Researcher: The target is an SHSP domain-containing protein from Bacteria, with this sequence: MLDQNQIDKDQTDAPVDIFESGKKTRVIVELAGVNEEDIRIDLSEDILIISASRGNQSYYKDVKLPRPSEGISGKIYNNGVLEVTLN
The starting antibody Fv, numbered sequentially along each chain, is: VH: QVQLQQSGAELAKPGASVNLSCKASGYTFKHPLTHWVKQRPGQGLEWIGYIHLRLGSVSYNQQFKDKATLTADKSSSTAYMQLSRLTYEDSSVYYCARPDDELIGPFWLMAVWGTGTTVTVSS VL: DVLMTQIPLSLPVSLGDQASISCRSSQNLLDFDGNLQVEWYLQKPGQSPKLLIYKDLFRVSGVPDRFSGSGSGTDFTLKISRVEAEDLGVYYCFQNLRRPKTFGSGTKLEIK

Here is the predicted structure of the unmutated complex.
Amino acid sequence: MLDQNQIDKDQTDAPVDIFESGKKTRVIVELAGVNEEDIRIDLSEDILIISASRGNQSYYKDVKLPRPSEGISGKIYNNGVLEVTLN
Amino acid sequence: QVQLQQSGAELAKPGASVNLSCKASGYTFKHPLTHWVKQRPGQGLEWIGYIHLRLGSVSYNQQFKDKATLTADKSSSTAYMQLSRLTYEDSSVYYCARPDDELIGPFWLMAVWGTGTTVTVSS
Amino acid sequence: DVLMTQIPLSLPVSLGDQASISCRSSQNLLDFDGNLQVEWYLQKPGQSPKLLIYKDLFRVSGVPDRFSGSGSGTDFTLKISRVEAEDLGVYYCFQNLRRPKTFGSGTKLEIK
Repeated sequence: MLDQNQIDKDQTDAPVDIFESGKKTRVIVELAGVNEEDIRIDLSEDILIISASRGNQSYYKDVKLPRPSEGISGKIYNNGVLEVTLN
Repeated sequence: QVQLQQSGAELAKPGASVNLSCKASGYTFKHPLTHWVKQRPGQGLEWIGYIHLRLGSVSYNQQFKDKATLTADKSSSTAYMQLSRLTYEDSSVYYCARPDDELIGPFWLMAVWGTGTTVTVSS
Repeated sequence: DVLMTQIPLSLPVSLGDQASISCRSSQNLLDFDGNLQVEWYLQKPGQSPKLLIYKDLFRVSGVPDRFSGSGSGTDFTLKISRVEAEDLGVYYCFQNLRRPKTFGSGTKLEIK
């Protein structure tokens, strides 16, 4: 099923944009071609971990935040773009 | 099964420093995060902090920010903790722990534990 | 810091008894997805801690179904329906939502 070129396909090339406004941080990740239900997001302090799958590929992205966050306040996936809001 | 290989027991004098290591064996970390936990003899568990081996991000329990320094070598999948200015109260077993490579729930789970490194501070 | 208060500190039982261990947090531990970020660990004498329950409700693979977690925002309970000898040791709750991550003080499950 999976071959070596498909397993652990590196997500480090996926664009990640981080915006801060007041106490909120927004993280925007291009994750085209995944189902929203397959996107998992975990937060621990200043690390946001995103994983998803598309067919036989696994995507994962560990994002270092500019500062520790107290929690996820929003999650929107639309048109292949994931937006996570953190406070 | 996956194991975390911790460095051997340390005997040190008050005021000295020690370096502890925790190496994951046998596979590639997807989420290379390592926690450190302290347990004094006959006492409970205290979370010291974590380090993300690839990102270099560290988080400390405030109680330990002037005691412990977390570093890592991502090429060898090894996390390190230096304990500085040792006192008798630093005599403890120190555990490292990490998430399971199979993603079971939150990525922060301390699902795999080392066997601990005993540090004894004695004059 | 989130204070995790465990009661009782010691719980003497006979084998076969039901055991119930309580943990209370000083802050609400419900995350955005509606999960309670509480974990339970067992440390048997001379061993490393072992993760039993995460997100309040979910048993790690290999943990017997006699262990169950329940709770709400700040109040959490670990139940063991029929205590067996291998269940003896010290149980810790742990919150994994707020900085710094914190353990409860421990509950020793022991034979009376």
The structures and every shift in binding discussed here are computed, not measured. The first variant carries L:R99E, in CDR-L3. What does R99 do beforehand, and what follows?

Modeller: The model settles on no trustworthy interface for the starting design, so the role of L:R99 can't be read. The substitution is expected to reduce affinity, and the parent stays as it is. The variant has no reliable interface either. The side chain goes from positive to negative, but no contacts are available to explain the result.

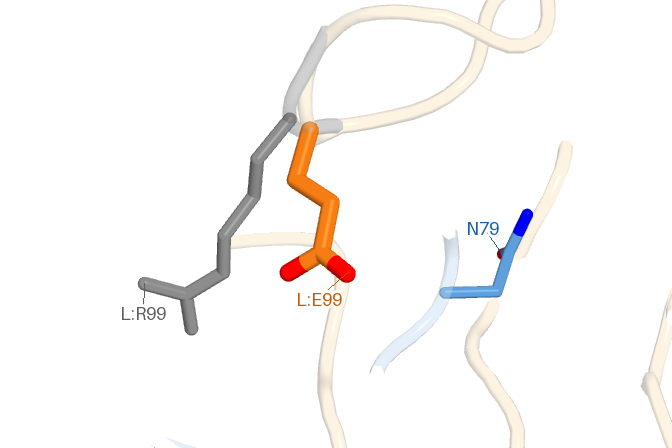
L:R99E in close-up, old side chain gray, new one orange and target residue N79 blue, with the old binder laid onto the new pose. In every panel, a dashed line is a polar contact in that particular model; the discussion ignores those that don't recur across predictions.

Researcher: Next is H:H52Y, in CDR-H2, on that same parent. What changes?

Modeller: The contacts of H:H52 are equally unknown. This substitution is expected to enhance affinity, so H:Y52 is carried forward. An interface now comes into view, with the tyrosine lying against target I47 and D62 and hydrogen bonding to D62. A likely reason is that tyrosine offers both an aromatic face for the isoleucine and a hydroxyl for the polar neighbour.

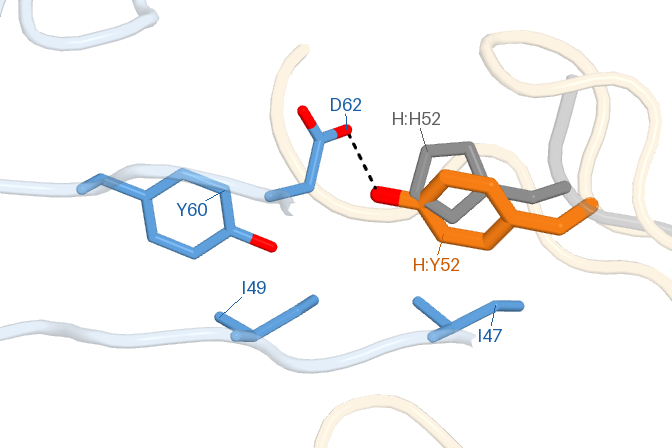
Close-up of H:H52Y with target residues I47, I49, Y60 and D62.

Researcher: Now to the light chain, with L:D33W in CDR-L1. What is the aspartate touching?

Modeller: Very little; it only grazes target I41. Putting tryptophan there is predicted to enhance affinity, and L:W33 joins the parent. The new side chain rests against target I41, I72 and K75 and hydrogen bonds to the backbone of I41. Elsewhere, H:F29 gains contact with I7, H:Y50 with E45 and L:R99 with P68, while H:L55 gives up a backbone hydrogen bond to K64. The large aromatic surface probably suits the two isoleucines better than a small, charged side chain does.

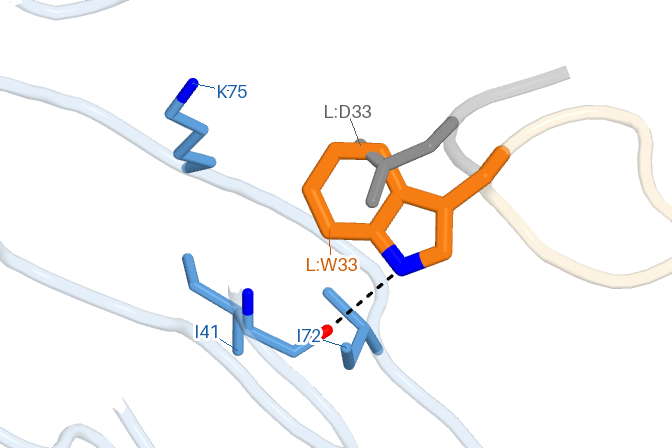
Close-up of L:D33W with target residues I41, I72 and K75.

Researcher: Back in CDR-H2, the next variant has H:L55R. What does the leucine contribute?

Modeller: H:L55 sits against target D62 and K64. Arginine here is expected to reduce affinity by a large margin, so the leucine stays. The model no longer finds an interface it can trust, which leaves no new contacts to describe. My inference is that a long, charged side chain can't stand in for leucine's compact, nonpolar one, even with an acidic residue nearby.

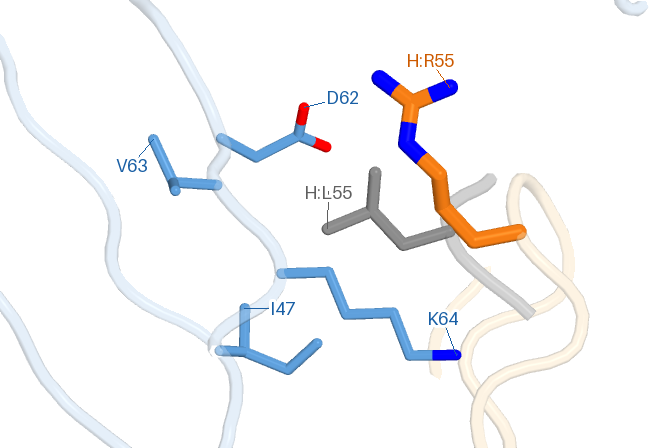
Close-up of H:L55R with target residues I47, D62, V63 and K64, the variant laid onto the earlier design's pose.

Researcher: Then H:Y50H, also in CDR-H2. What is at stake?

Modeller: H:Y50 hydrogen bonds to the backbone of target S44 and lies against E45. The computed affinity is essentially unchanged, and the parent is kept. Histidine stays beside E45 and hydrogen bonds to D46 instead. H:W47 and L:K101 also reach E45, and H:S57 reaches K64. One polar contact seems to be traded for another, which would fit a neutral result.

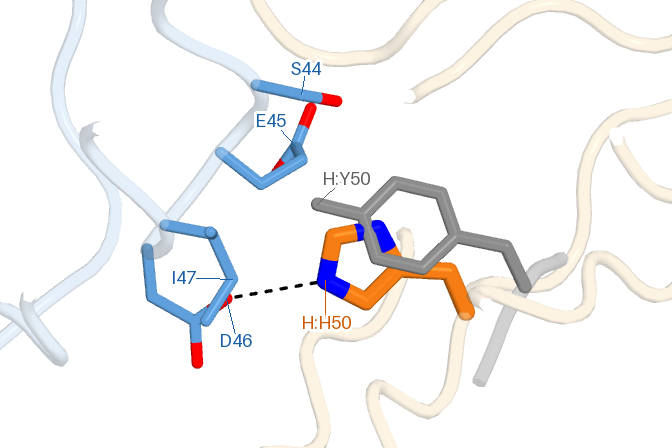
Close-up of H:Y50H with target residues S44, E45, D46 and I47.

Researcher: The next variant makes three substitutions at once: H:R54Y and H:S59V in CDR-H2, and L:R99K in CDR-L3. What do the old residues do?

Modeller: H:R54 forms salt bridges with target D8 and D62 and touches I7 and Q11, though it also sits near the like-charged K61. H:S59 hydrogen bonds to E45, and L:R99 rests against E45 and P68. Together the three changes are expected to reduce affinity greatly, and none is kept. No dependable interface remains. Losing the arginine's charge and the serine's hydroxyl may both hurt, but this variant can't divide the blame.

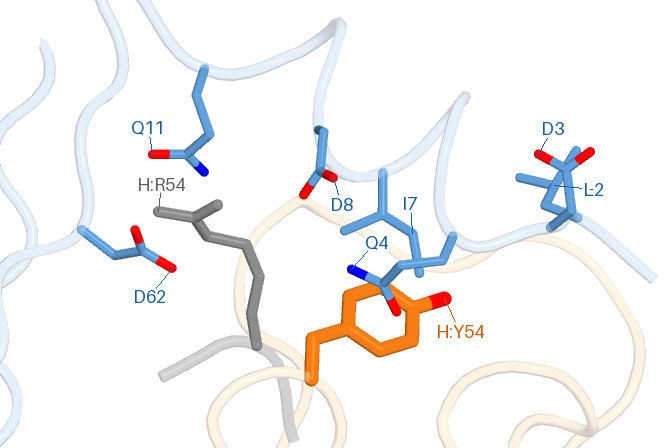
Close-up of H:R54Y with target residues L2, D3, Q4, I7, D8, Q11 and D62, the variant laid onto the earlier design's pose.

Researcher: Another triple: H:Y27F in CDR-H1, with H:Y52V and H:L55F in CDR-H2. Where do these three start from?

Modeller: H:Y27 makes only a faint contact with target L2. H:Y52 covers I47 and hydrogen bonds to D62, and H:L55 lies along D62 and K64. The combination is predicted to reduce affinity severely, so the parent is unchanged. Again the interface can't be placed with confidence. Valine has no hydroxyl to replace tyrosine's bond to D62, a plausible part of the loss, but the three effects remain tangled.

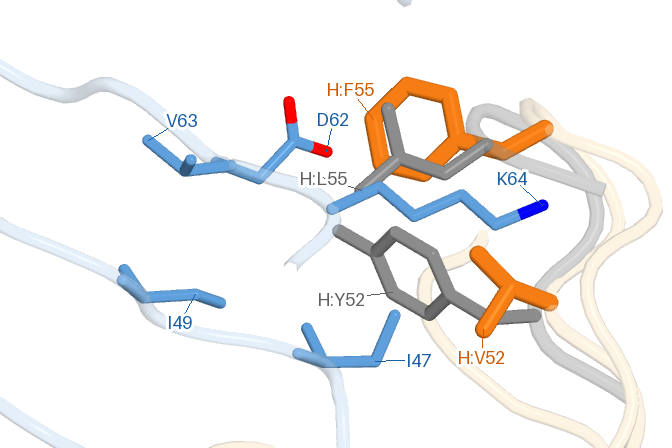
Close-up of H:Y52V and H:L55F with target residues I47, I49, D62, V63 and K64, the variant laid onto the earlier design's pose.

Researcher: In CDR-L1, the next variant is L:F32D, right beside L:W33. What does F32 touch?

Modeller: It lies against target I72, S73 and G74. Aspartate is expected to reduce affinity by a wide margin, and F32 stays. The variant yields no interface worth interpreting. The probable cause is the swap of a broad aromatic ring for a small, negatively charged group next to an isoleucine.

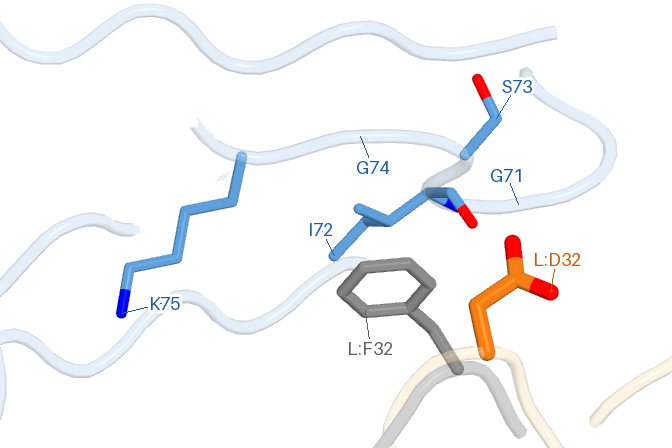
Close-up of L:F32D with target residues G71, I72, S73, G74 and K75, the variant laid onto the earlier design's pose.

Researcher: H:F107Y, in CDR-H3, adds just a hydroxyl to the ring. What surrounds it?

Modeller: H:F107 is in contact with target D42, L43, S44, I47 and I49. The tyrosine is predicted to reduce affinity strongly, and the parent keeps its phenylalanine. No clear interface survives from which to read new contacts. The added polar group is perhaps poorly placed among so many nonpolar neighbours.

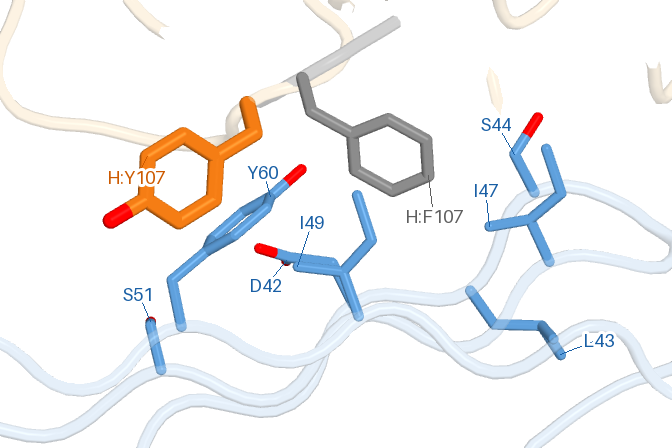
Close-up of H:F107Y with target residues D42, L43, S44, I47, I49, S51 and Y60.

Researcher: L:W33P returns to a position already changed once. How does proline compare with the tryptophan?

Modeller: In the parent, L:W33 hydrogen bonds to the backbone of target I41 and covers I41, I72 and K75. Proline is expected to reduce affinity, so tryptophan remains. P33 holds no lasting contact with the target, and the whole binder shifts. H:W108 gains D42, while H:R54 loses its salt bridge with D8. Proline is likely too small to replace the tryptophan's contact area.

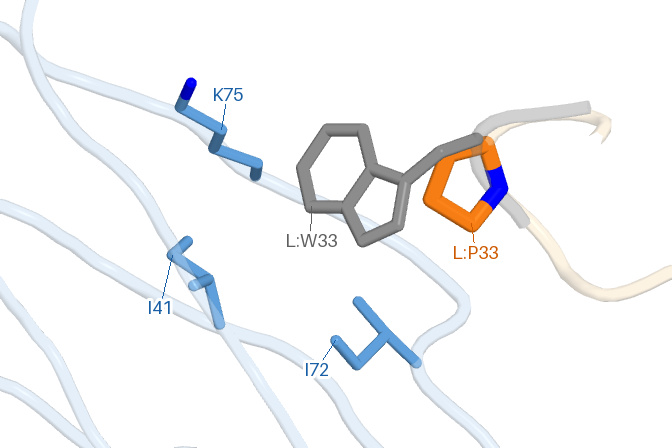
Close-up of L:W33P with target residues I41, I72 and K75.

Researcher: H:L55 comes up again, this time as H:L55D. Does the opposite charge behave differently from arginine?

Modeller: The starting point is the same, with leucine against target D62 and K64. Aspartate, too, is expected to reduce affinity by a large amount, and the parent stands. Its interface can't be resolved. Since a positive and a negative side chain both fare badly, the likelier explanation is the loss of leucine's nonpolar contact, not the sign of the charge.

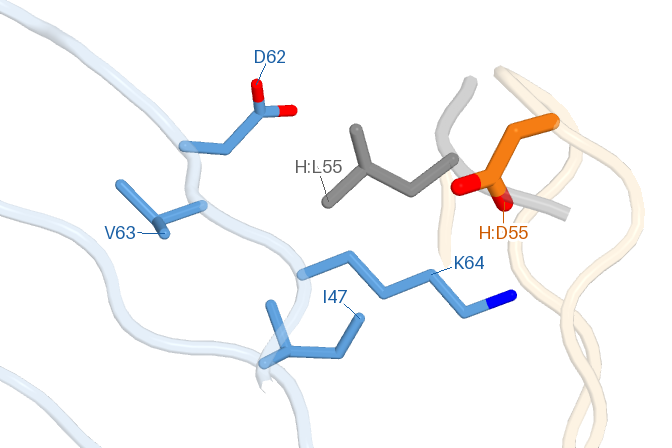
Close-up of H:L55D with target residues I47, D62, V63 and K64, the variant laid onto the earlier design's pose.

Researcher: Next to H:F107 sits H:W108, and the variant is H:W108F. What does the tryptophan reach?

Modeller: It contacts target L43 and S44. Phenylalanine is predicted to enhance affinity, and H:F108 is carried forward. It touches D42, L43, S44, I47 and I49. Around it, H:Y52 gains a hydrogen bond to Y60, H:L55 regains its backbone hydrogen bond to K64, and H:F107 leaves L43 and S44 for Y60. H:F29 loses I7. The smaller ring may simply fit better among these nonpolar side chains.

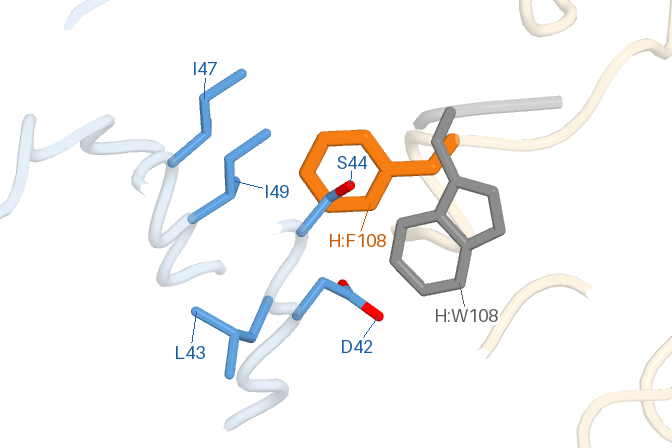
Close-up of H:W108F with target residues D42, L43, S44, I47 and I49.

Researcher: H:I104L, also in CDR-H3, is about as conservative as a substitution gets. What does it do?

Modeller: H:I104 only brushes target R40 and S53. Leucine is expected to reduce affinity, and isoleucine is retained. L104 makes a firmer contact with S51, but H:F29 loses D10 and H:R54 loses Q11. The two side chains match in size and polarity, so the local contacts don't explain the drop.

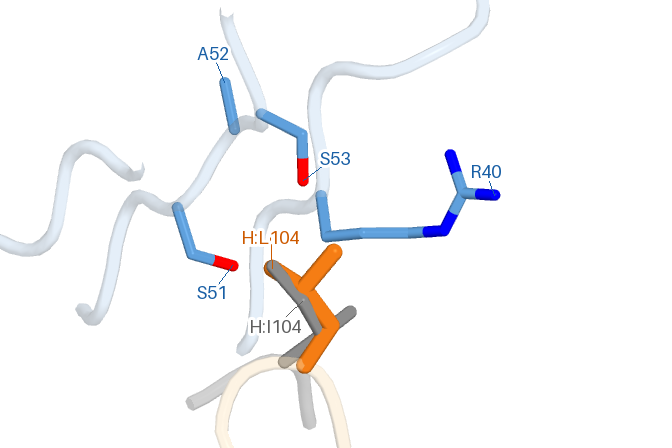
Close-up of H:I104L with target residues R40, S51, A52 and S53.

Researcher: Another set of three: H:K30T in CDR-H1, H:L53F in CDR-H2 and L:Q37K in CDR-L1. What do they replace?

Modeller: Not much contact: H:K30 lightly meets target D10, while H:L53 and L:Q37 have no lasting partner. The set is predicted to enhance affinity, and all three are carried forward. L:K37 forms a salt bridge with D42, whereas H:T30 and H:F53 make no steady contact. H:Y52 also reaches I49, and the backbone of H:F107 hydrogen bonds to D42. The new pairing of opposite charges is the most visible candidate, but nothing isolates it from the other two.

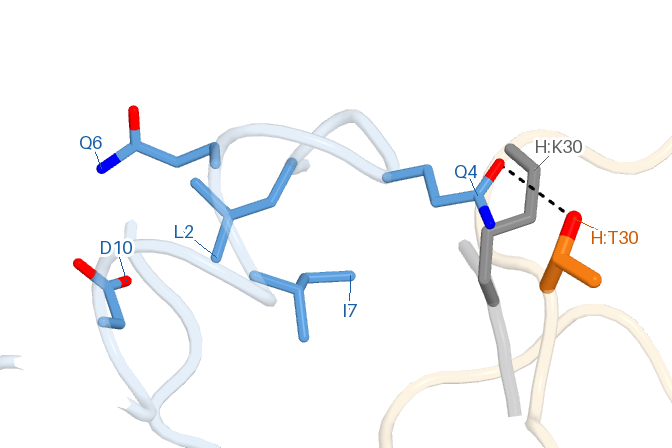
Close-up of H:K30T with target residues L2, Q4, Q6, I7 and D10.

Researcher: On that new parent, H:F29V trims an aromatic in CDR-H1. What does F29 hold?

Modeller: It lies against target Y60. With valine the predicted affinity hardly moves, and the parent is kept. V29 touches I7 instead. One nonpolar contact appears to stand in for another.

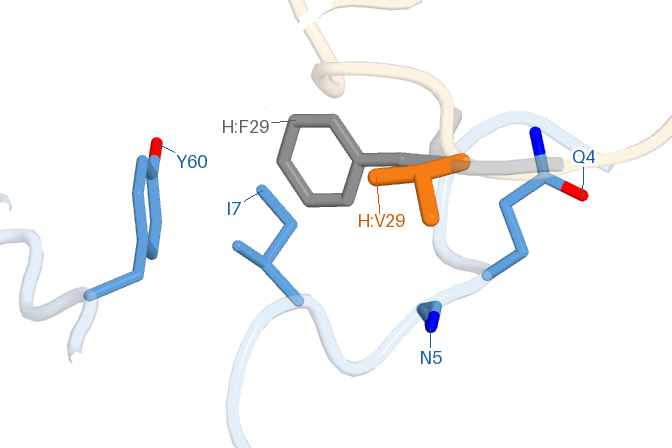
Close-up of H:F29V with target residues Q4, N5, I7 and Y60.

Researcher: One residue earlier, H:T28I. Is the threonine in contact at all?

Modeller: Not steadily. The substitution is expected to leave affinity about where it was, so threonine stays. Isoleucine just skims target L2 and D3, while H:H31 loses its contact with Y60. Such a small gain and a loss nearby may offset each other.

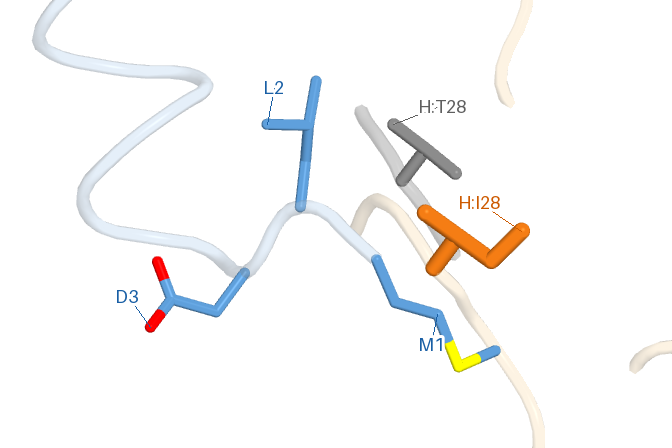
Close-up of H:T28I with target residues M1, L2 and D3.

Researcher: And L:R98K, in CDR-L3, which keeps the positive charge?

Modeller: L:R98 has only a marginal contact with target E70. No real change in affinity is predicted, and the parent is retained. K98 has no steady contact, so little seems to depend on this side chain.

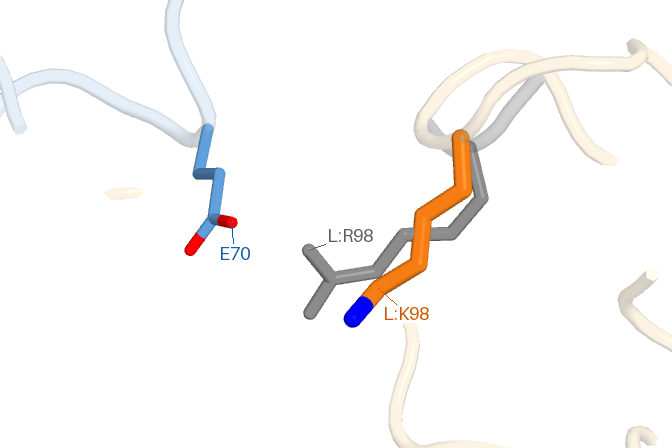
Close-up of L:R98K with target residue E70.

Researcher: Which design stands at the end?

Modeller: The parent with H:H52Y, L:D33W, H:W108F, H:K30T, H:L53F and L:Q37K. It is predicted to bind far more strongly than the starting design, through an interface the model is confident in. Its sequences are: VH: QVQLQQSGAELAKPGASVNLSCKASGYTFTHPLTHWVKQRPGQGLEWIGYIYFRLGSVSYNQQFKDKATLTADKSSSTAYMQLSRLTYEDSSVYYCARPDDELIGPFFLMAVWGTGTTVTVSS VL: DVLMTQIPLSLPVSLGDQASISCRSSQNLLDFWGNLKVEWYLQKPGQSPKLLIYKDLFRVSGVPDRFSGSGSGTDFTLKISRVEAEDLGVYYCFQNLRRPKTFGSGTKLEIK

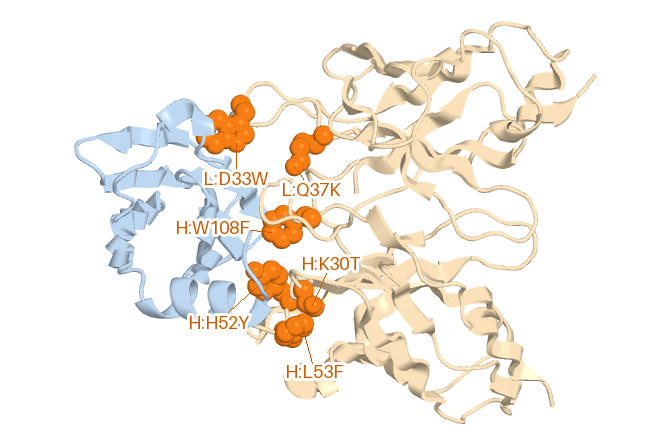
The whole final complex, target pale blue and binder pale orange, with the side chains that differ from the start as orange spheres.

Researcher: So what does this target want from a binder?

Modeller: The predictions favor nonpolar and aromatic side chains over the target's isoleucines, framed by well-placed charges. In CDR-H3, H:F107 and H:F108 carry the centre, around I47 and I49. Phenylalanine is preferred to tyrosine at 107 and to tryptophan at 108. At H:55, leucine is favored and either charge is best avoided; phenylalanine is tested only in company, so it stays uncertain.

H:52 favors tyrosine over histidine, as it meets both I47 and D62; valine there is also tested only within a set. On the light chain, L:F32 and L:W33 cover I72 and I41. Aspartate is disfavored at both positions, and proline at 33.

Around this core, the target's acidic residues offer partners: H:R54 pairs with D8 and D62, L:K37 with D42 and L:R99 with E45. Keeping these positive charges is sensible, though the evidence at 54 and 37 comes only from combined changes. At L:99, glutamate is disfavored, but in a design without a readable interface. H:S59, which hydrogen bonds to E45, is likewise tested only in a set.

H:104 prefers isoleucine to leucine for reasons the contacts don't show. The single swaps tried at H:28, H:29, H:50 and L:98 change little, so those positions look more forgiving.